Engineer: Which part of the target does the binder cover?

Analyst: It covers a mixed surface: an opening helix, the loop after it, the long helix that follows, and a few residues from further along the chain. Oily side chains, many of them in the loop and along the long helix, lie among positive and negative charges. The target is a DNA-binding transcriptional regulator of the MarR family, from Arachidicoccus. The binder is a 63-residue minibinder with three helices.

Engineer: These are the starting sequences.

Target: MQNTMEDKLKNIEFPEFKNDFHMVRLSIFLTESWLMESVRKFFDEFDITAQQYNIMRIVEASEVPLSILQIREKMLEKMCDASRLIDRLILKELVIKKVSVIDKRLVEVYITEKGLELLAEIKGKVSALEKPIRDNISEEEAATLCALLSKMRGSEPEICC
Starting binder: MDDYEKRLFRDVLEALIAAAERRRAGDDDDDGEQRLARHMAAALLEYVDLSEEDRELIREIMR

In silico complex, binder last:
């Protein structure tokens, strides 16, 4: 079955240690990758992605209908294809599009009652995302980790000693 | 310490493989994952003593 590049990658000989700071960079990237997978699995149970959830939150929070461009501007990840994500939400009946009465070139997005119900269900369950961390490290260790990450980014005040 | 370093290196390689599988399957709605994979691959390529064959493998999985 597999004489694949993946099998060859798994057999790469371990290189010599570079230094602790390089290990920190790899560890942070790997941890982010692990967290992204946990988030993906959580939202898979609701048949949406985290970015689709974010779009629904943006539309729900707005007092006025938003165009696709306005939604994209409010997204944290602006390189995402907001139009494609919105089309997927429409297929799931979680949002709808209407042509703007002000500018017929613009399409405005509205959340549906089904979408509001799904958001409420998800909000009640988001604490599950913290469980893998809580299971593996103590509150004291979590506080220490947060402090070290802040220090690394230069958030610590200048120290007299 | 040596076992921790080996485990981290292997885990990063496995993360690259998983990202490539999702990319090839067309399941990459979250281009943050692919950007992160590029950062991890670049950091692996900073190891001085990787063979050229191993470097090429890392480059190829990222295509």
């Amino acid at each position: 079955m597999q004489n694949t590049m993946e099998d060859k990658l798994k057999n790469i000989e371990f290189p010599e240690f570079k230094n602790d700071f390089h290990m920190v960079r790899l560890s942070i990237f790997l941890t982010e990758s692990w967290l992204m997978e946990s988030v993906r699995k959580f939202f898979d149970e609701f048949d949406i992605t985290a970015q689709q959830y974010n779009i629904m939150r943006i539309v729900e929070a707005s007092e006025v209908p938003l165009s696709i461009l306005q939604i994209r501007e409010k997204m944290l990840e602006k390189m995402c294809d907001a139009s494609r994500l919105i089309d997927r939400l429409i297929l799931k009946e979680l949002v709808i599009k209407k042509v703007s009465v002000i500018d017929k070139r613009l399409v405005e997005v509205y959340i549906t009652e089904k979408g509001l119900e799904l958001l409420a269900e998800i909000k009640g369950k988001v604490s599950a995302l913290e469980k893998p961390i809580r299971d593996n490290i103590s509150e004291e260790e979590a506080a220490t980790l947060c402090a070290l990450l802040s220090k690394m980014r230069g958030s610590e005040p200048e120290i007299c000693c | 310490m040596d076992d921790y370093e080996k485990r981290l290196f292997r885990d990063v390689l496995e993360a690259l493989i998983a990202a490539a599988e999702r990319r090839r399957a067309g399941d990459d709605d979250d281009d943050g994952e692919q950007r992160l994979a590029r950062h991890m691959a670049a950091a692996l390529l900073e190891y001085v003593d990787l063979s050229e064959e191993d470097r090429e493998l890392i480059r190829e999985i990222m295509r």

Analyst: No binding has been measured in the lab: the structures and all the outcomes discussed here are computed predictions.

Engineer: The first variant carries two substitutions, Val12Ile in binder helix 1 and Ala43Tyr in helix 2. How does it do?

Analyst: It ranks worse than the template, which stays. In the template, Val12 and Ala43 both touch the target's Leu26, and the backbone of Ala43 hydrogen-bonds to the target's His22. The variant's modelled pose is too uncertain to show new contacts. Tyrosine's bulk may be hard to fit where alanine sat, but the pair can't be separated.

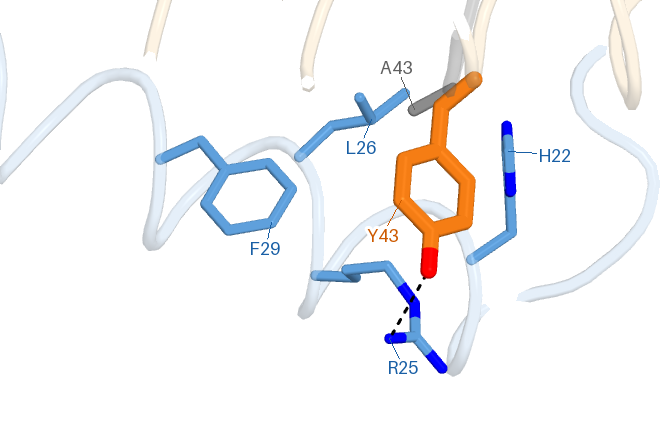
Ala43Tyr near the target's His22, Arg25, Leu26 and Phe29; the old side chain is gray, the new one orange and the target's residues blue. Each close-up shows one of several predicted models, with close polar atoms joined by dashes; only those that persist from model to model count as bonds in the text.

Engineer: Next, Leu36Ser in helix 2 with Tyr47His in the loop after it.

Analyst: This one ranks level with the template, so it isn't adopted. Leu36 lies against the target's Phe29, Glu32 and Ser33; Ser36 keeps Ser33 and hydrogen-bonds to Glu32. Tyr47 touches Pro15, Lys18, His22 and Leu26, whereas His47 keeps only His22 and adds a hydrogen bond to Arg25. The new polar contacts may offset the lost oily ones.

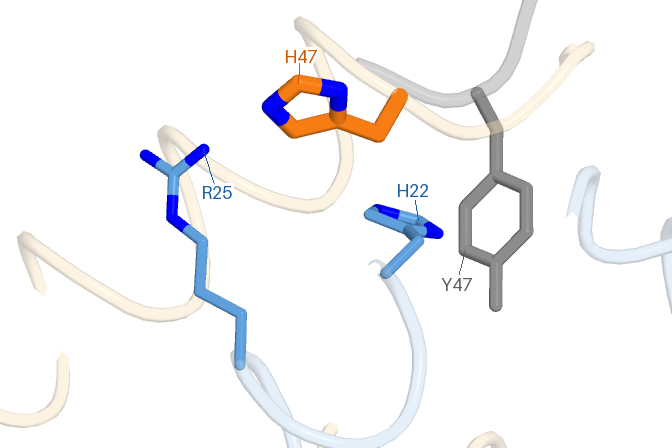
Tyr47His beside the target's His22 and Arg25, with the old binder laid onto the new pose.

Engineer: And Asp49Val, in the same loop, together with Asp54Ile in helix 3?

Analyst: The pair is predicted to weaken binding, and the template is kept. Asp49 touches the target's Pro15 and Glu16 and hydrogen-bonds to the backbone of Glu16; Asp54 rests on Ile12. Valine's side chain can't make that hydrogen bond, which may contribute, though Asp54Ile could matter as much. The new pose can't be trusted in detail.

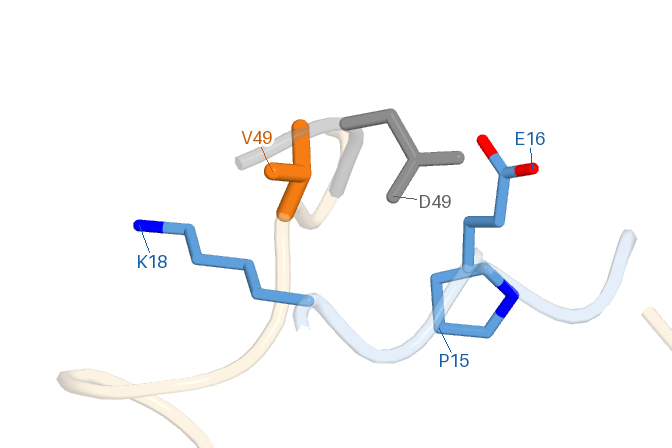
Asp49Val near the target's Pro15, Glu16 and Lys18.

Engineer: What about Arg35Tyr with Ala43Pro, both in helix 2?

Analyst: It ranks lower, and the template is unchanged. Arg35 has no steady contact with the target, while Ala43 has its backbone bond to His22 and its contact with Leu26. Proline tends to disrupt helices and lacks the backbone N–H of other residues, a plausible reason for the drop. No reliable pose is available to check it.

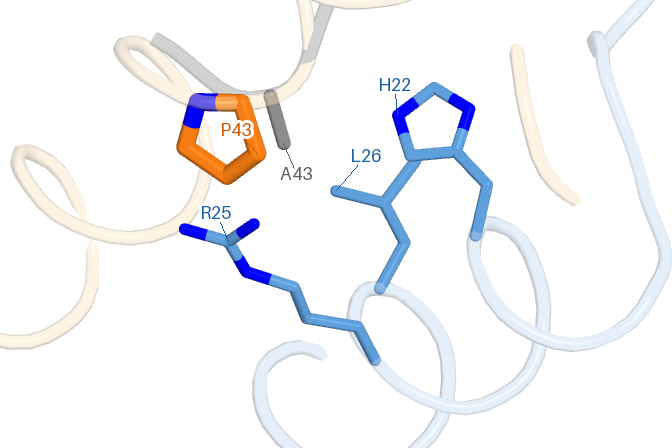
Ala43Pro near the target's His22, Arg25 and Leu26.

Engineer: Then a single substitution, Leu50Glu, in the loop before helix 3.

Analyst: Binding is predicted to weaken, so leucine stays in the template. Leu50 sits against the target's Pro15, an oily contact. Glutamate brings a charge to that spot, which probably suits it poorly, though the variant's own contacts can't be read with confidence.

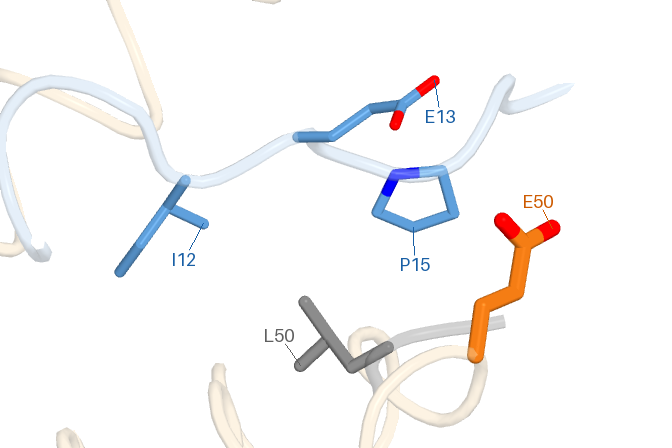
Leu50Glu near the target's Ile12, Glu13 and Pro15.

Engineer: Arg24Lys in helix 1, paired with Ala43Ser in helix 2?

Analyst: The variant ranks worse, and the template carries on. Arg24 forms a salt bridge with the target's Glu6, and Ala43 holds His22 and Leu26 as before. Both replacements are mild: lysine keeps the positive charge and serine is nearly as small as alanine. With no dependable pose, the contacts don't explain the result.

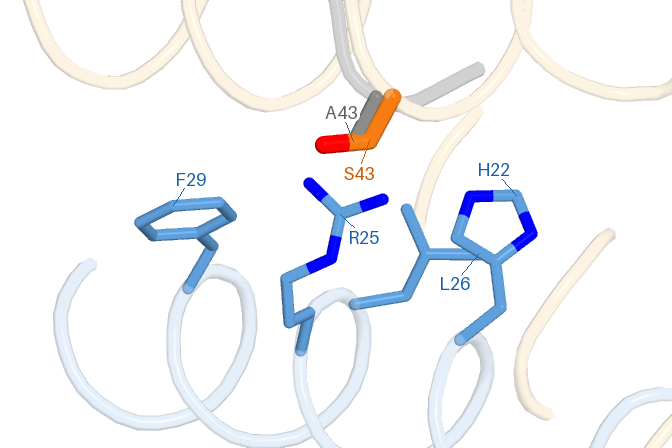
Ala43Ser near the target's His22, Arg25, Leu26 and Phe29.

Engineer: Now Leu57Lys, alone, in helix 3.

Analyst: It ranks below the template, which keeps Leu57. That leucine touches the target's Lys8, Leu9 and Ile12. Lysine would put a positive charge among two oily residues and another lysine, a likely reason for the loss. The model doesn't settle on a clear pose for it.

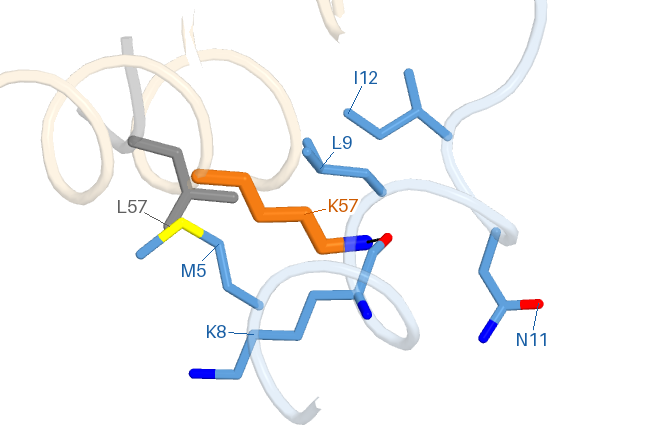
Leu57Lys near the target's Met5, Lys8, Leu9, Asn11 and Ile12.

Engineer: Glu21Leu in helix 1, with Tyr47His again?

Analyst: This combination is predicted to weaken binding, and neither substitution is kept. Glu21 sits near the target's Glu6, a like charge, so its removal might have seemed harmless. Tyr47 has its contacts with Pro15, Lys18, His22 and Leu26. Tyr47His ranked level in other company, so the fault may lie with Glu21Leu or with the combination; without a firm pose, it stays open.

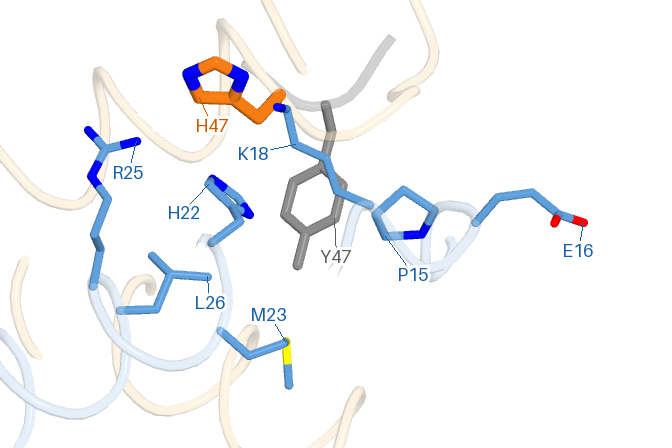
Tyr47His, laid onto the earlier design's pose, near the target's Pro15, Glu16, Lys18, His22, Met23, Arg25 and Leu26.

Engineer: Glu5Gln in helix 1 and Asp31Glu in the loop before helix 2?

Analyst: There is no real change in rank, so the template stands. Glu5 touches the target's Phe17 and Met23; Gln5 keeps both and adds Phe14. Residue 31 has no steady contact either way. Elsewhere, Glu46 loses its salt bridge with Arg25. Gains and losses seem to cancel.

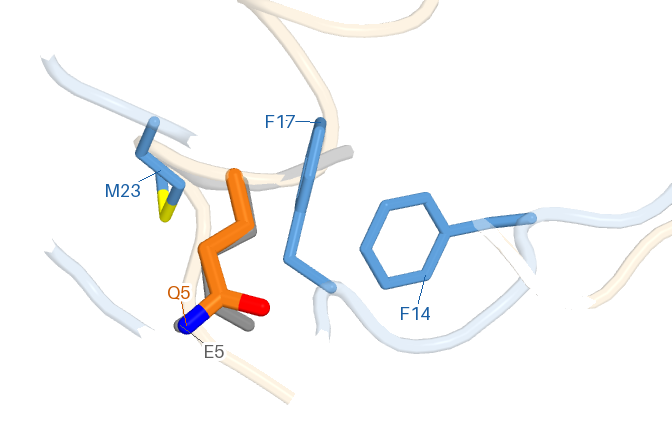
Glu5Gln near the target's Phe14, Phe17 and Met23.

Engineer: Ala18Arg in helix 1, with His39Asn in helix 2?

Analyst: The variant ranks better and becomes the new template, with both substitutions carried forward. Ala18 had no steady contact, while Arg18 forms a salt bridge with the target's Glu37. Residue 39 touches Phe29 before and after. The new pairing of opposite charges is a plausible source of the gain, but His39Asn was never tried alone and may share in it.

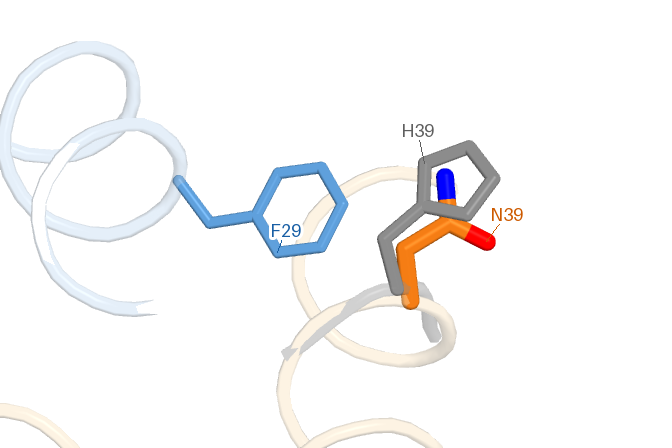
His39Asn beside the target's Phe29.

Engineer: On that new template, Ile17Glu in helix 1.

Analyst: It ranks far worse, and Ile17 is retained. The isoleucine touches the target's Glu6, Leu9 and Lys10; Glu17 has no steady contact at all. The likely reason is that a negative charge replaces an oily side chain beside Leu9, with the like-charged Glu6 close by.

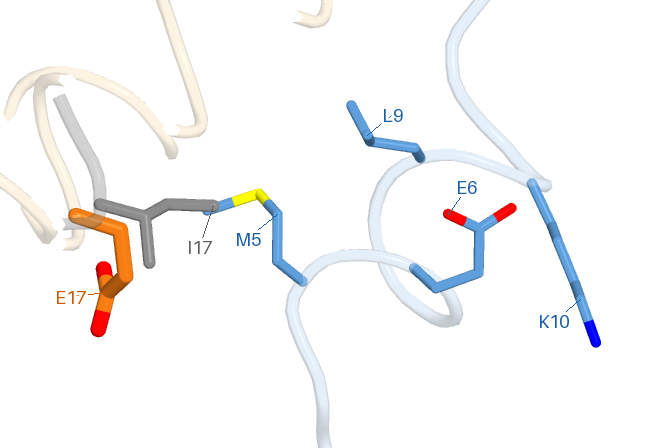
Ile17Glu near the target's Met5, Glu6, Leu9 and Lys10.

Engineer: Lys6Glu in helix 1 together with Val48Tyr in the loop after helix 2?

Analyst: The pair ranks lower than the template, so both are dropped. Yet residue 6 touches the target's Phe14 before and after, and Tyr48 keeps Pro15 and Phe17 while adding Phe14 and Leu26. Leu8 and Phe9 lose contact with Phe17, but the contacts as a whole don't account for the result.

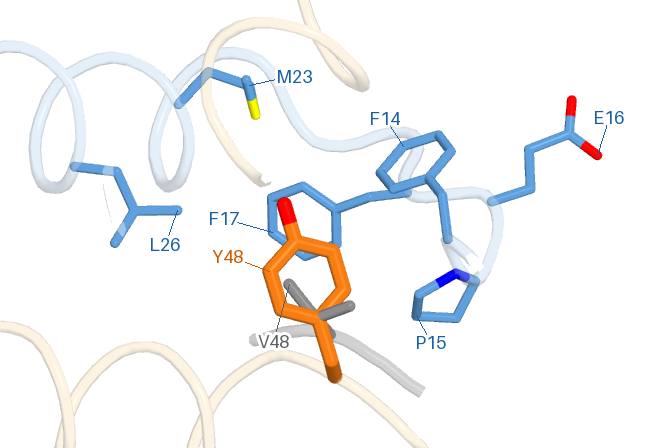
Val48Tyr near the target's Phe14, Pro15, Glu16, Phe17, Met23 and Leu26.

Engineer: Leu36Val, by itself, in helix 2?

Analyst: It ranks about even with the template, which keeps leucine. Leu36 touches the target's Phe29, Glu32, Ser33 and Met36, and the shorter valine holds all but Phe29. That side chain remains oily, which may be why little is lost.

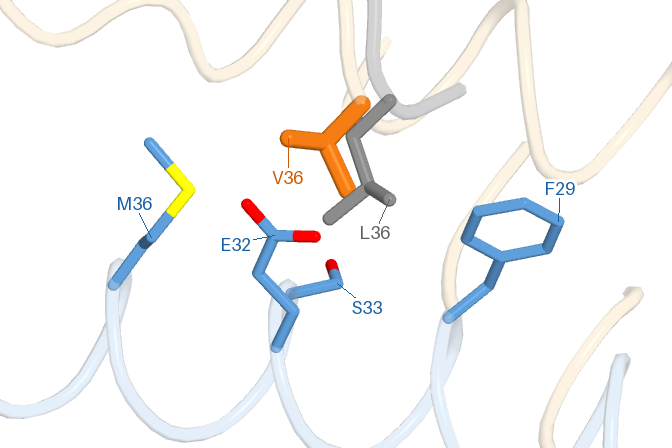
Leu36Val near the target's Phe29, Glu32, Ser33 and Met36.

Engineer: Leu8Tyr, in helix 1?

Analyst: The substitution is predicted to weaken binding, and the template doesn't change. Leu8 touches the target's Phe17, Met23, Leu26 and Ser27. Tyr8 keeps Met23 and Ser27 and reaches Leu30, but loses Phe17 and Leu26. A larger, more polar side chain may simply fit this oily patch less well.

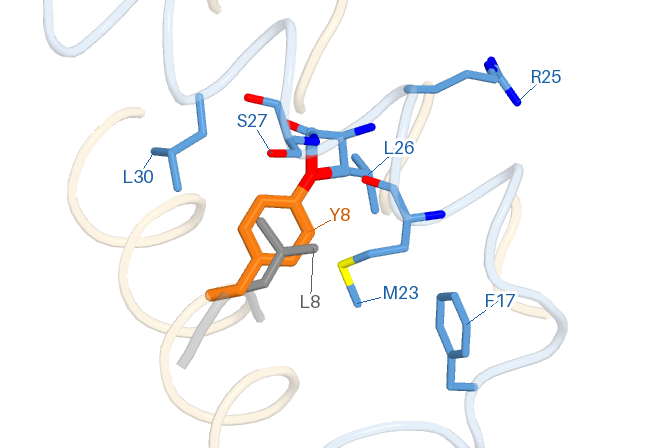
Leu8Tyr near the target's Phe17, Met23, Arg25, Leu26, Ser27 and Leu30.

Engineer: Tyr47Val, alone, in the loop after helix 2?

Analyst: This variant ranks far better, and it becomes the template. Tyr47 touches the target's His22 and Arg25, hydrogen-bonds to Arg25 and pairs backbone to backbone with Lys18. Val47 gives all that up and instead touches Pro15 and Phe17. A compact, oily side chain probably suits those two neighbors better than a large one with a polar end.

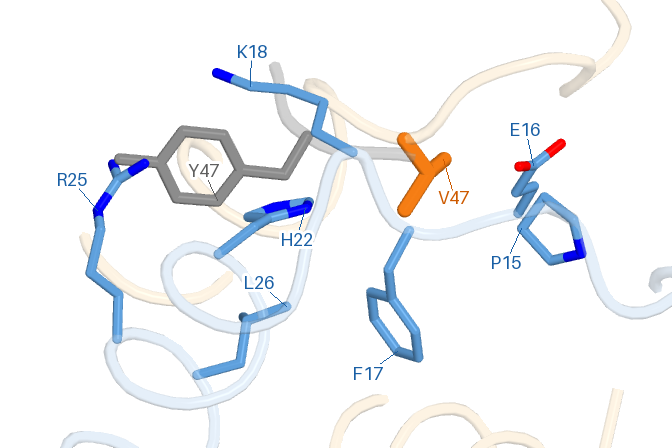
Tyr47Val near the target's Pro15, Glu16, Phe17, Lys18, His22, Arg25 and Leu26.

Engineer: From there, Leu13Met in helix 1 with Leu36Asn in helix 2.

Analyst: It ranks worse, so neither is carried forward. Met13 gains firmer contact with the target's Leu9 and Ile12. Asn36 keeps Phe29 and Glu32, adds a hydrogen bond to the backbone of Phe29, and loses Ser33 and Met36. The contacts don't say which substitution is responsible.

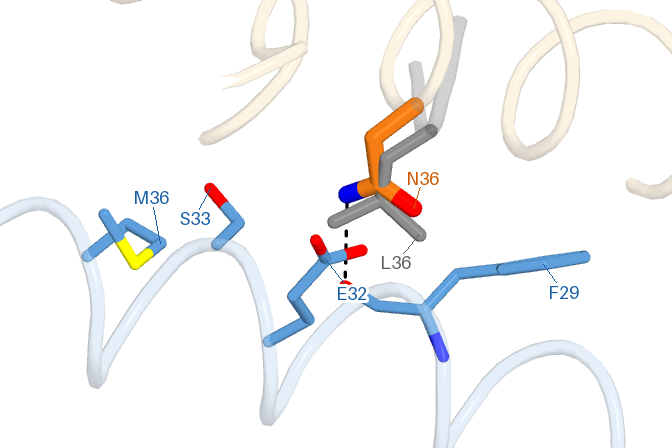
Leu36Asn near the target's Phe29, Glu32, Ser33 and Met36.

Engineer: And Phe9Val, in helix 1?

Analyst: It ranks far worse, and Phe9 stays. The phenylalanine touches the target's Ile12, Phe14, Pro15 and Phe17, but Val9 reaches only Phe17. Valine is probably too small to cover the rest.

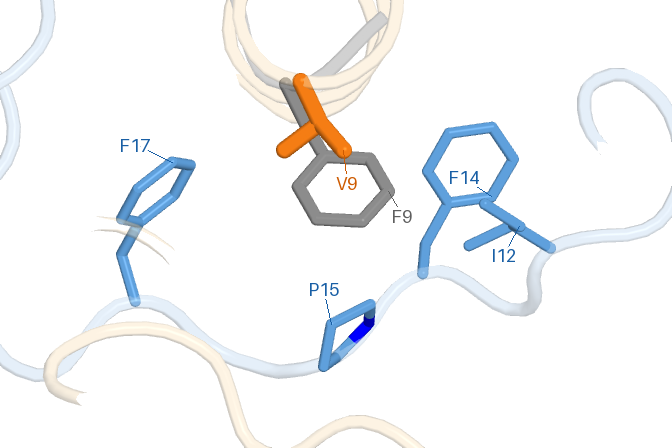
Phe9Val near the target's Ile12, Phe14, Pro15 and Phe17.

Engineer: Which design ends up on top?

Analyst: The Tyr47Val variant, which also carries Ala18Arg and His39Asn. It ranks far above the starting design, and its modelled interface is confident.

Final binder: MDDYEKRLFRDVLEALIRAAERRRAGDDDDDGEQRLARNMAAALLEVVDLSEEDRELIREIMR

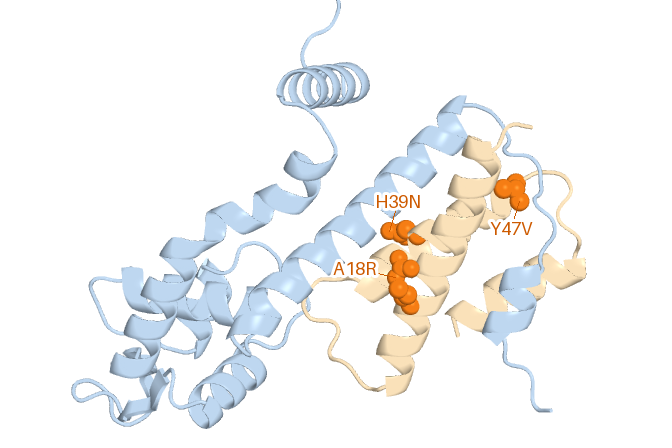
The whole final complex, with the target pale blue, the binder pale orange, and the side chains that differ from the start shown as orange spheres.

Engineer: So what does this target want from a binder?

Analyst: The predictions favor an oily core with charges placed around it. In helix 1, they favor a large aromatic at position 9 to cover the target's Ile12, Phe14, Pro15 and Phe17, leucine at 8, and an oily residue at 17 beside Leu9. Leucine is also favored at 57, against Leu9 and Ile12, and at 50, against Pro15. Charged replacements at 17, 50 and 57 all rank lower.

Position 47 favors a small oily residue near Pro15 and Phe17; valine there gives the clearest gain. Position 36 is more forgiving: valine ranks level, as does serine alongside another substitution, while asparagine appears only in a pair that ranks worse. At 43, the predictions favor keeping alanine: tyrosine, proline and serine all rank lower, though each came with a partner.

For charge, an arginine at 18 facing the target's Glu37 looks favorable, with its share of the gain unproven. The predictions advise against putting charge into the oily contacts, trimming Phe9, or judging a substitution by its number of contacts alone. Whether any of these designs truly binds remains unknown.